The target is a DUF4945 domain-containing protein from Flavobacteriaceae, possibly just one domain of it. The site is a patch of strands and neighboring loops, and the binder is a 114-residue nanobody.

Target sequence: MKKYVFYIFIWSLLLCSGCYDDDIITSKPGEPIDPVSNLAANAEGDQVNLSWDLPSAYPENVIEPVSVLIHVSVDGRREGGSITLEDNAVSYTYSPYDPAKTYRFTVKVMAHAEPSEDYQSGLFYSPGSTIEL

Starting nanobody: QVQLVESGGGLVQVGGSLRLSCVVSGSISNSNFMGWYRQAPGKRREMVADISSSGKPFYAGSVKGRFTISRDNAKKTSYLQMNNVKPEDTGVYYCRLQGESQYWGQGTQVTVSS

Predicted complex (target, then binder):
Amino acid sequence: MKKYVFYIFIWSLLLCSGCYDDDIITSKPGEPIDPVSNLAANAEGDQVNLSWDLPSAYPENVIEPVSVLIHVSVDGRREGGSITLEDNAVSYTYSPYDPAKTYRFTVKVMAHAEPSEDYQSGLFYSPGSTIEL
Amino acid sequence: QVQLVESGGGLVQVGGSLRLSCVVSGSISNSNFMGWYRQAPGKRREMVADISSSGKPFYAGSVKGRFTISRDNAKKTSYLQMNNVKPEDTGVYYCRLQGESQYWGQGTQVTVSS
Repeated sequence: MKKYVFYIFIWSLLLCSGCYDDDIITSKPGEPIDPVSNLAANAEGDQVNLSWDLPSAYPENVIEPVSVLIHVSVDGRREGGSITLEDNAVSYTYSPYDPAKTYRFTVKVMAHAEPSEDYQSGLFYSPGSTIEL
Repeated sequence: QVQLVESGGGLVQVGGSLRLSCVVSGSISNSNFMGWYRQAPGKRREMVADISSSGKPFYAGSVKGRFTISRDNAKKTSYLQMNNVKPEDTGVYYCRLQGESQYWGQGTQVTVSS
């Protein structure tokens, strides 16, 4: 048998590992959440004003309002833990800002979803949008 | 290393109450979600409740109004108060911590009997 056919057969067996339990409804992972758009950063004195737009639509089973997760790196090093903003946040003011340093902000949508026909319930993240100052 | 230790599972009569606890050990960020998921035989694992570090709760529609999630940040502990339990609440309940990384407990069995 060709090696290529063998890989396809093994892959099919892995997909069927949950199929022999008739009571299990296999669902896809969470439906993808679109990233924020129009991410902007404006330095004002010792602060950085971040702003973004939330997606115009979410998967049907997403529970609104959504949250926003922000990661900050300073001179290539992660600064502290994540920042979580609630209630459909569209802006954040970061301090302290030192213009001699390089700041990287990564912003993700973070949302809970109910189970649906095709998708799992849980807490899900969008891809990150990143901006550097 | 982060570990999650669940307690409070067991047998409960229909209409009764049960309280689950999950203690997190190890170093974690302060910006996280602590949650409870469940898996019944023959079903997929589903979210039951989740709670943000600021204390904002989220519930699956099937448990809203009957279950209450809470957390004590100083003790790194979440609680799931299960009231007016139904047979469909039977399953293995898993504690989850979602921060920079995702962590799961080992699960605790809840069985609702008539």

The target's strands present L69, M110, H112 and L123, while its loops supply R78, S82, E86 and D87. Numbering is sequential along each chain rather than following an antibody scheme. Every structure here is a computer model, and every effect on binding is predicted from such models, not measured. Each candidate makes one replacement in the running best, initially the starting nanobody.

## Candidate 1: F58E

The binder's F58, in CDR2, rests against target H112. Does F58E bind better or worse than the running best?

Worse; predicted binding drops. The variant has no reliable docked position, perhaps because a charged carboxylate cannot replace the ring's broad packing surface.

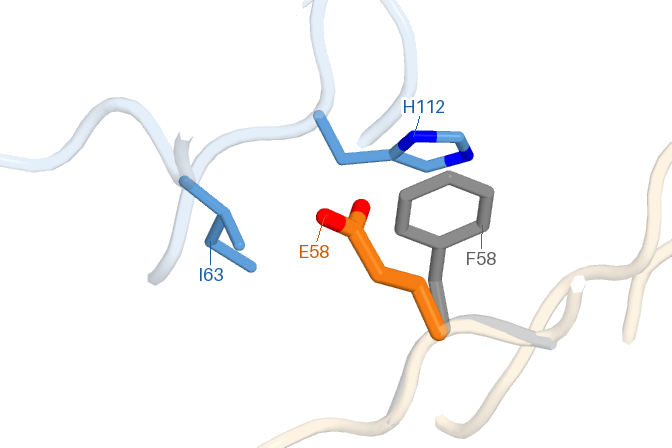
F58E is overlaid on the earlier pose near target I63 and H112, with the old side chain gray, the new one orange and target residues blue. Here and below, any dashes link polar atoms that lie close in one sampled model; a bond that most other predictions lack is treated as absent in the text.

## Candidate 2: D50L

D50, in CDR2, hydrogen-bonds to target H112 and packs against it. Should D50L go into affinity maturation?

No; it seems to undermine predicted binding severely. No convincing pose emerges. Leucine is similar in size but cannot offer histidine a charged, hydrogen-bonding partner.

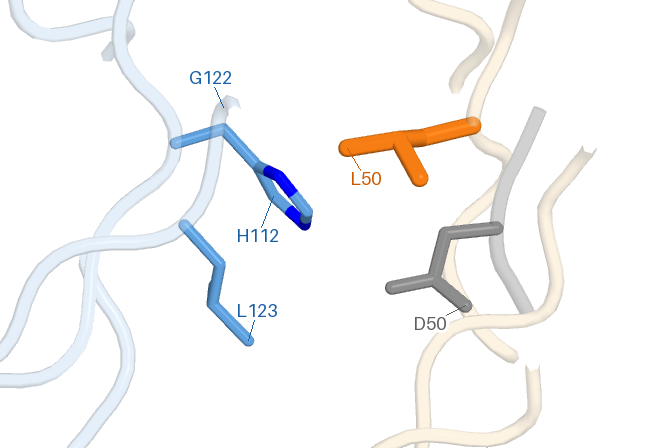
D50L is shown with target H112, G122 and L123.

## Candidate 3: E100T

E100, in CDR3, forms a salt bridge with target R78. Would E100T be a gain or a loss?

A predicted loss. The binder's placement becomes uncertain, probably because short, neutral threonine cannot pair with the arginine's charge.

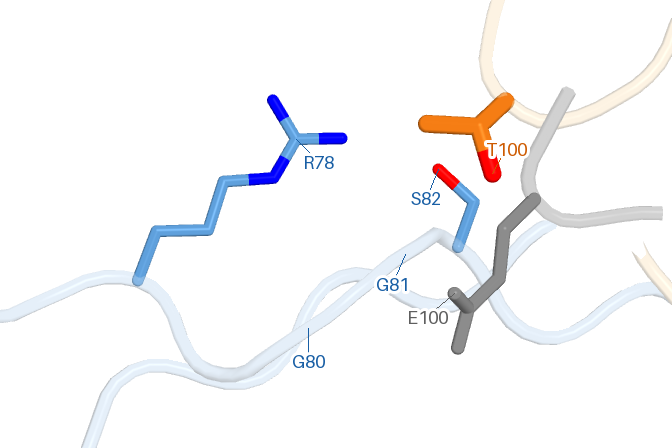
E100T is shown with target R78 and S82.

## Candidate 4: S31R

S31, in CDR1, touches target S82 and hydrogen-bonds to its backbone. Is binding enhanced by S31R?

No, it is essentially unaltered in the model, and S31 stays. Arginine still touches S82 without the hydrogen bond, while binder E46 and A60 pick up target P115. That bond appears dispensable, or its loss is offset.

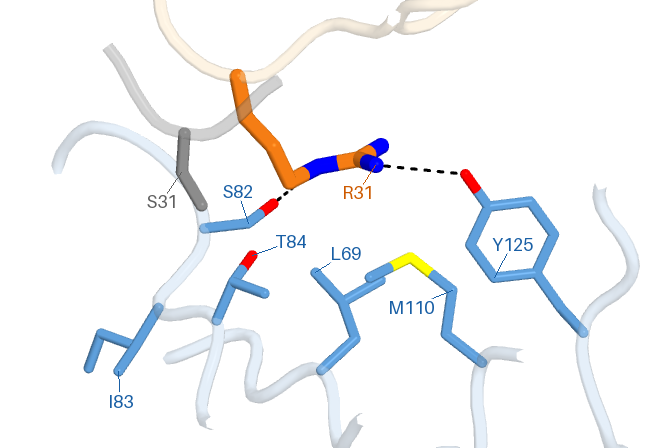
S31R is shown with target S82 and T84.

## Candidate 5: K56S

K56, in CDR2, lies against target E86 and forms a salt bridge with D87. Does K56S hurt or help?

It helps predicted binding and enters the running best. Serine gives up the bridge and hydrogen-bonds to E86. A short hydroxyl may suit this acidic loop because it costs less to hold still than a flexible lysine.

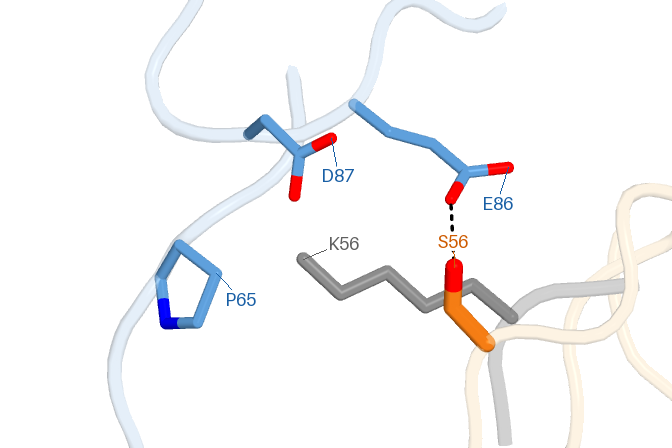
K56S is shown with target E86 and D87.

## Candidate 6: E100L

Besides bridging to target R78, the binder's E100 now touches G81 and S82 and hydrogen-bonds to the S82 backbone. Is E100L better or worse?

Far worse; modelled binding falls sharply. Leucine packs against target H71 and R78, and the pose shifts: binder R44 gains a hydrogen bond to the target E117 backbone, while binder G61 loses its bond to E114. Nonpolar packing apparently cannot stand in for the charge pair.

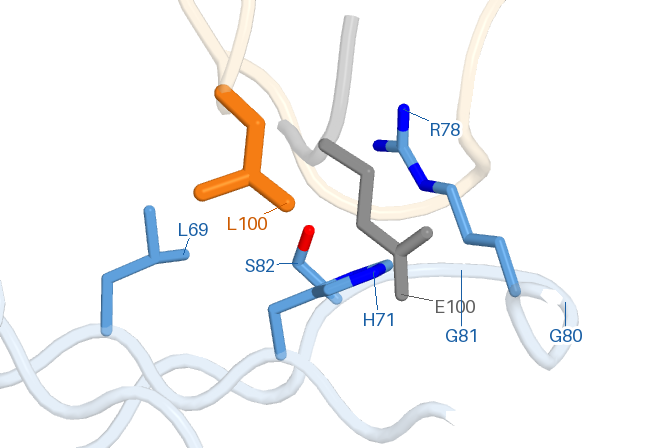
E100L is shown with target H71, R78 and S82.

## Candidate 7: D50N

The binder's D50 still packs on and hydrogen-bonds to target H112. Does D50N belong in a maturation round?

No; it is predicted to weaken binding greatly. Asparagine keeps both interactions, so the contacts do not explain the drop. The negative charge itself may matter beside this histidine.

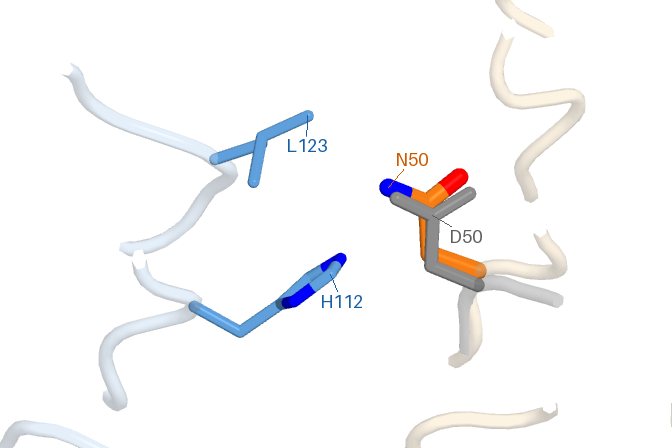
D50N is shown with target H112 and L123.

## Candidate 8: E100Q

The binder's E100 engages target R78, G81 and S82. Is E100Q a gain or a loss?

A large computed loss. Glutamine only grazes target G80, G81 and S82, and the salt bridge is gone. Its shape is almost that of glutamate, which points to charge as the missing ingredient.

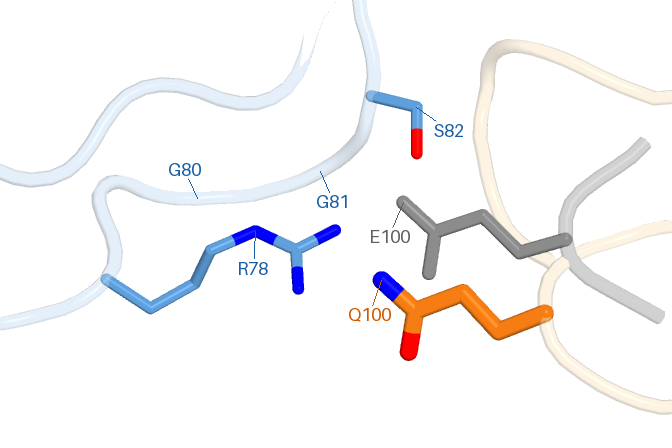
E100Q is shown with target R78, G80, G81 and S82.

## Candidate 9: D50L

With K56S in place, binder D50 remains hydrogen-bonded to target H112. Does D50L enhance binding in this background?

No, predicted binding is greatly diminished. Again the model cannot place the binder with confidence, consistent with H112 favoring an acidic partner.

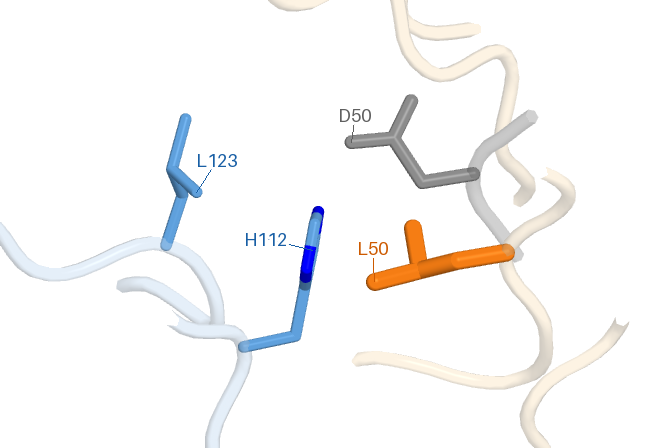
D50L is shown beside target H112 and L123.

## Candidate 10: N32R

N32, in CDR1, sits against target T84 and hydrogen-bonds to it. Does N32R hurt or help?

It hurts, by prediction. Arginine makes no lasting contact with the target, and may be too long to reproduce asparagine's close polar fit.

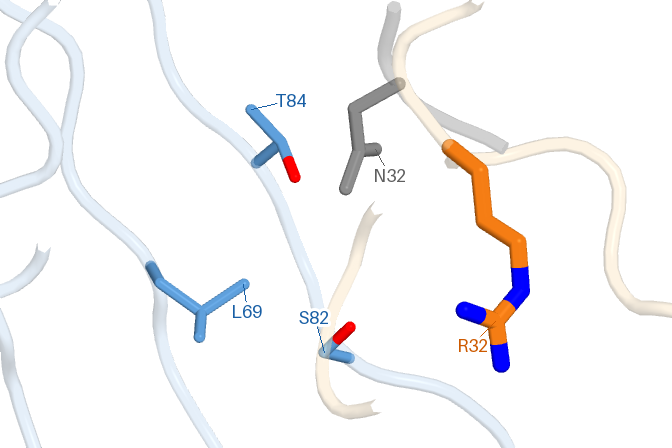
N32R is shown with target S82 and T84.

## Candidate 11: F58D

The binder's F58 leans on target H112. Would F58D bind better or worse than the running best?

Much worse, the model predicts, and no dependable pose is found. Both acids tried here remove the ring and add charge near binder D50, and either change could be responsible.

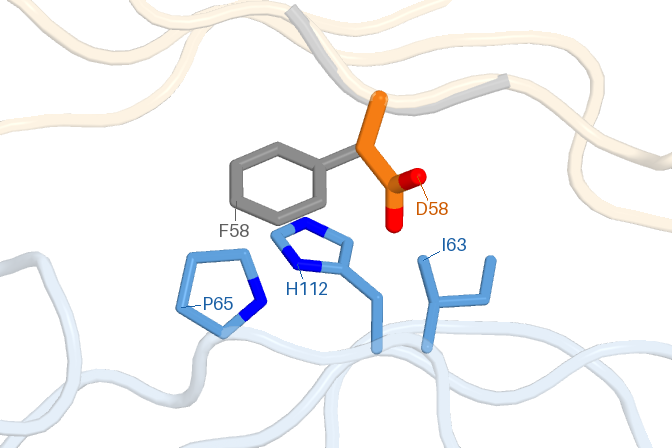
F58D is overlaid on the earlier pose near target I63, P65 and H112.

## Candidate 12: Q98A

Q98, in CDR3, packs against target L123. Should Q98A be taken forward?

Yes; it seems to boost predicted binding, and joins K56S in the running best. Alanine only brushes target L123 and Y125, but binder Y37 gains a hydrogen bond to the L123 backbone, and binder S31 and F33 reach T84 and S67, respectively. Trimming the side chain may let its neighbors settle closer.

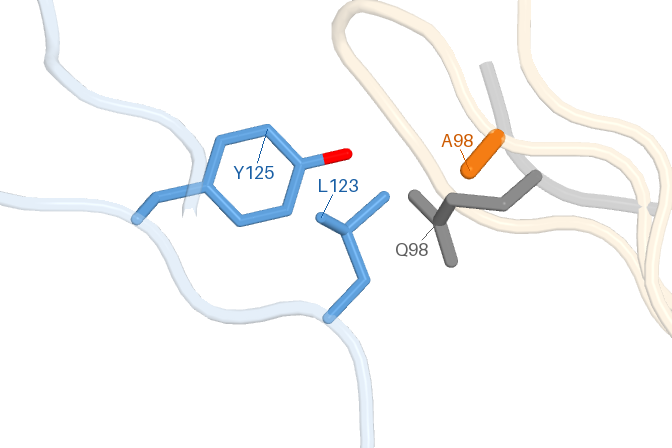
Q98A is shown with target L123 and Y125.

## Candidate 13: E100I

The binder's E100 now packs on target L69 and H71, bridges to R78 and hydrogen-bonds through its backbone to S82. Would E100I bring a gain or a loss?

A heavy predicted loss. Isoleucine scarcely reaches target G81, and binder Y37 and Q102 lose their hydrogen bonds to the L123 backbone. Losing the salt bridge may loosen the surrounding interface too.

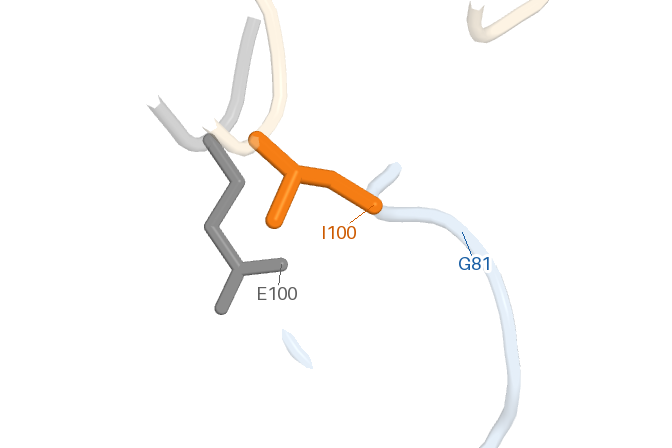
E100I is shown near target G81, with the old binder overlaid on the new pose.

## Candidate 14: S52G

S52, in CDR2, touches and hydrogen-bonds to target E86. Is binding enhanced by S52G?

Yes, enhanced in the model, so the running best becomes S52G/K56S/Q98A. Glycine hardly contacts E86, but binder N32 now hydrogen-bonds to it and packs on T84, while binder N30 meets G81. The binder's S56–E86 bond and its S31–T84 and E100–H71 contacts disappear. The vacated space may let CDR1 fit better, though this exchange of contacts does not clearly explain the gain.

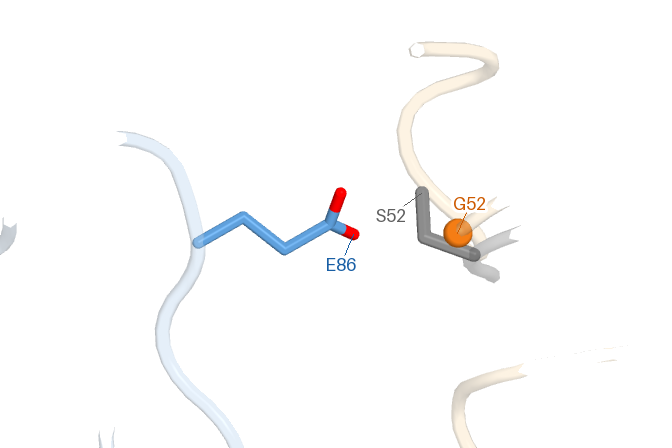
S52G is shown with target E86.

## Candidate 15: F33E

F33, in CDR1, packs against target S67, M110, H112 and L123. Does F33E hurt or help?

It hurts predicted binding badly, leaving no trustworthy pose. Burying a carboxylate against methionine and leucine is probably costly, as is losing the ring that covers them.

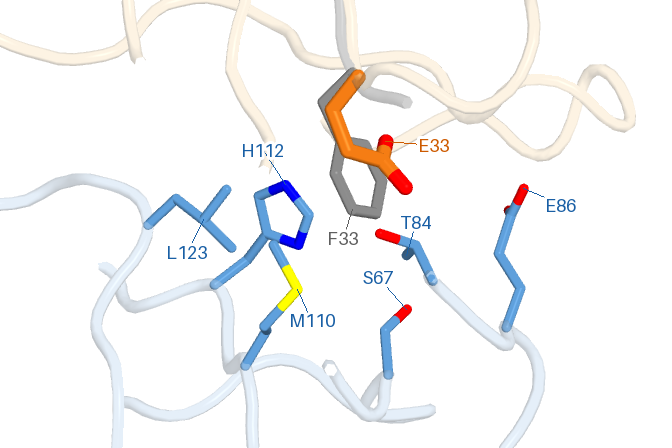
F33E is overlaid on the earlier pose near target S67, M110, H112 and L123.

## Candidate 16: G99K

G99, in CDR3, hydrogen-bonds through its backbone to target Y125. Does G99K bind better or worse?

Neither; predicted binding is about the same, and G99 stays. The bond survives, plausibly because it needs no particular side chain. Around target G81, T84 and E86, contacts from binder N30 and N32 give way to ones from S31 and F33.

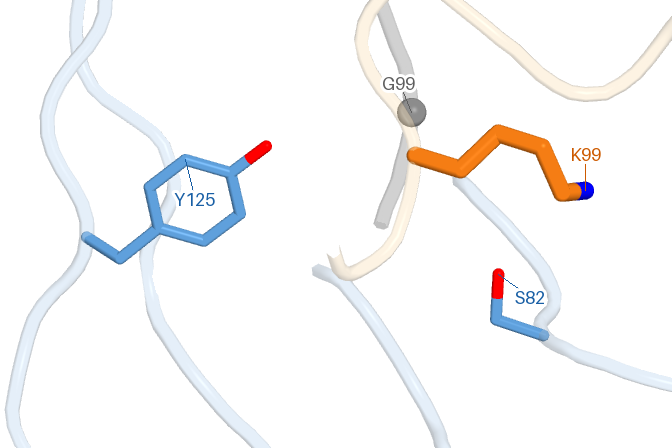
G99K is shown with target S82 and Y125.

## Candidate 17: G52K

The binder's G52 makes only glancing contact with target E86. Should G52K go into affinity maturation?

No; it appears to undermine modelled binding severely, and the binder finds no settled position. Although lysine could complement E86 in charge, this result and S52G together suggest there is little room here.

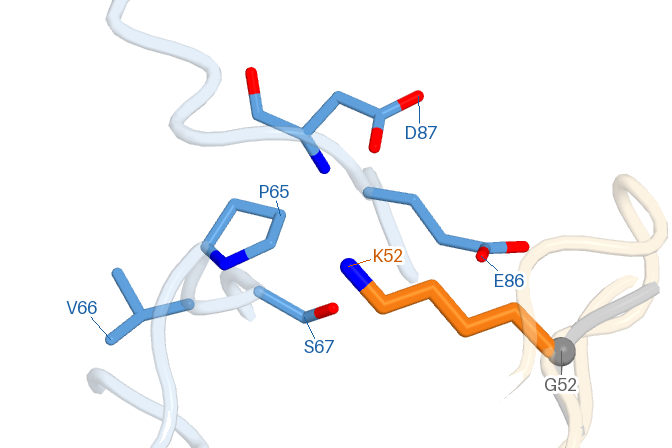
G52K is overlaid on the earlier pose near target S67, E86 and D87.

## Candidate 18: E100N

The binder's E100 packs on target L69 and S82 and keeps its bridge to R78. Is E100N a gain or a loss?

A loss, as computed. Asparagine only skims S82, and CDR1 contacts pass from binder N30 and N32 to S31 and F33. Like every replacement tried here, it lacks the charge that R78 seems to favor.

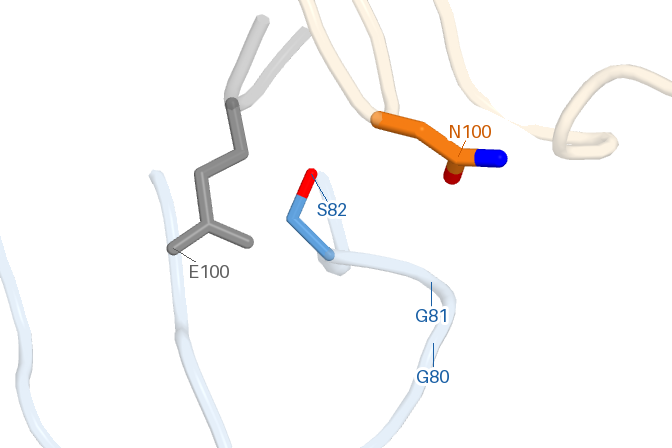
E100N is shown near target G81 and S82, with the old binder overlaid on the new pose.

## The final design and its target

The best design overall is S52G/K56S/Q98A, predicted to bind far better than the start, with a confidently modelled interface.

Final nanobody: QVQLVESGGGLVQVGGSLRLSCVVSGSISNSNFMGWYRQAPGKRREMVADIGSSGSPFYAGSVKGRFTISRDNAKKTSYLQMNNVKPEDTGVYYCRLAGESQYWGQGTQVTVSS

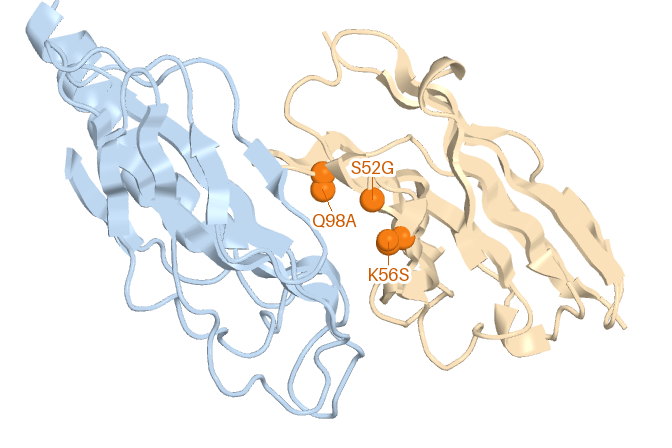
The final complex shows the target in pale blue, the binder in pale orange and the side chains that differ from the start as orange spheres.

The predictions favor two acidic anchors on the binder: D50 against target H112, and E100 against target R78. They also favor keeping the aromatic rings of binder F33, over target S67, M110, H112 and L123, and binder F58, over I63, P65 and H112. Compact, polar N32 suits target T84 and E86. Framework residues Y37 and M47 support the interface along target S121 to L123, though neither is varied here.

Around these contacts, smaller side chains are favored: glycine at binder position 52 and serine at 56 beside the target's acidic loop, and alanine at 98 beside L123. Positions 31 and 99 each tolerate a long, basic residue without predicted benefit. The models argue against neutralizing either anchor, even with a look-alike amide, against swapping either ring for an acid, and against long, basic side chains at 32 or 52.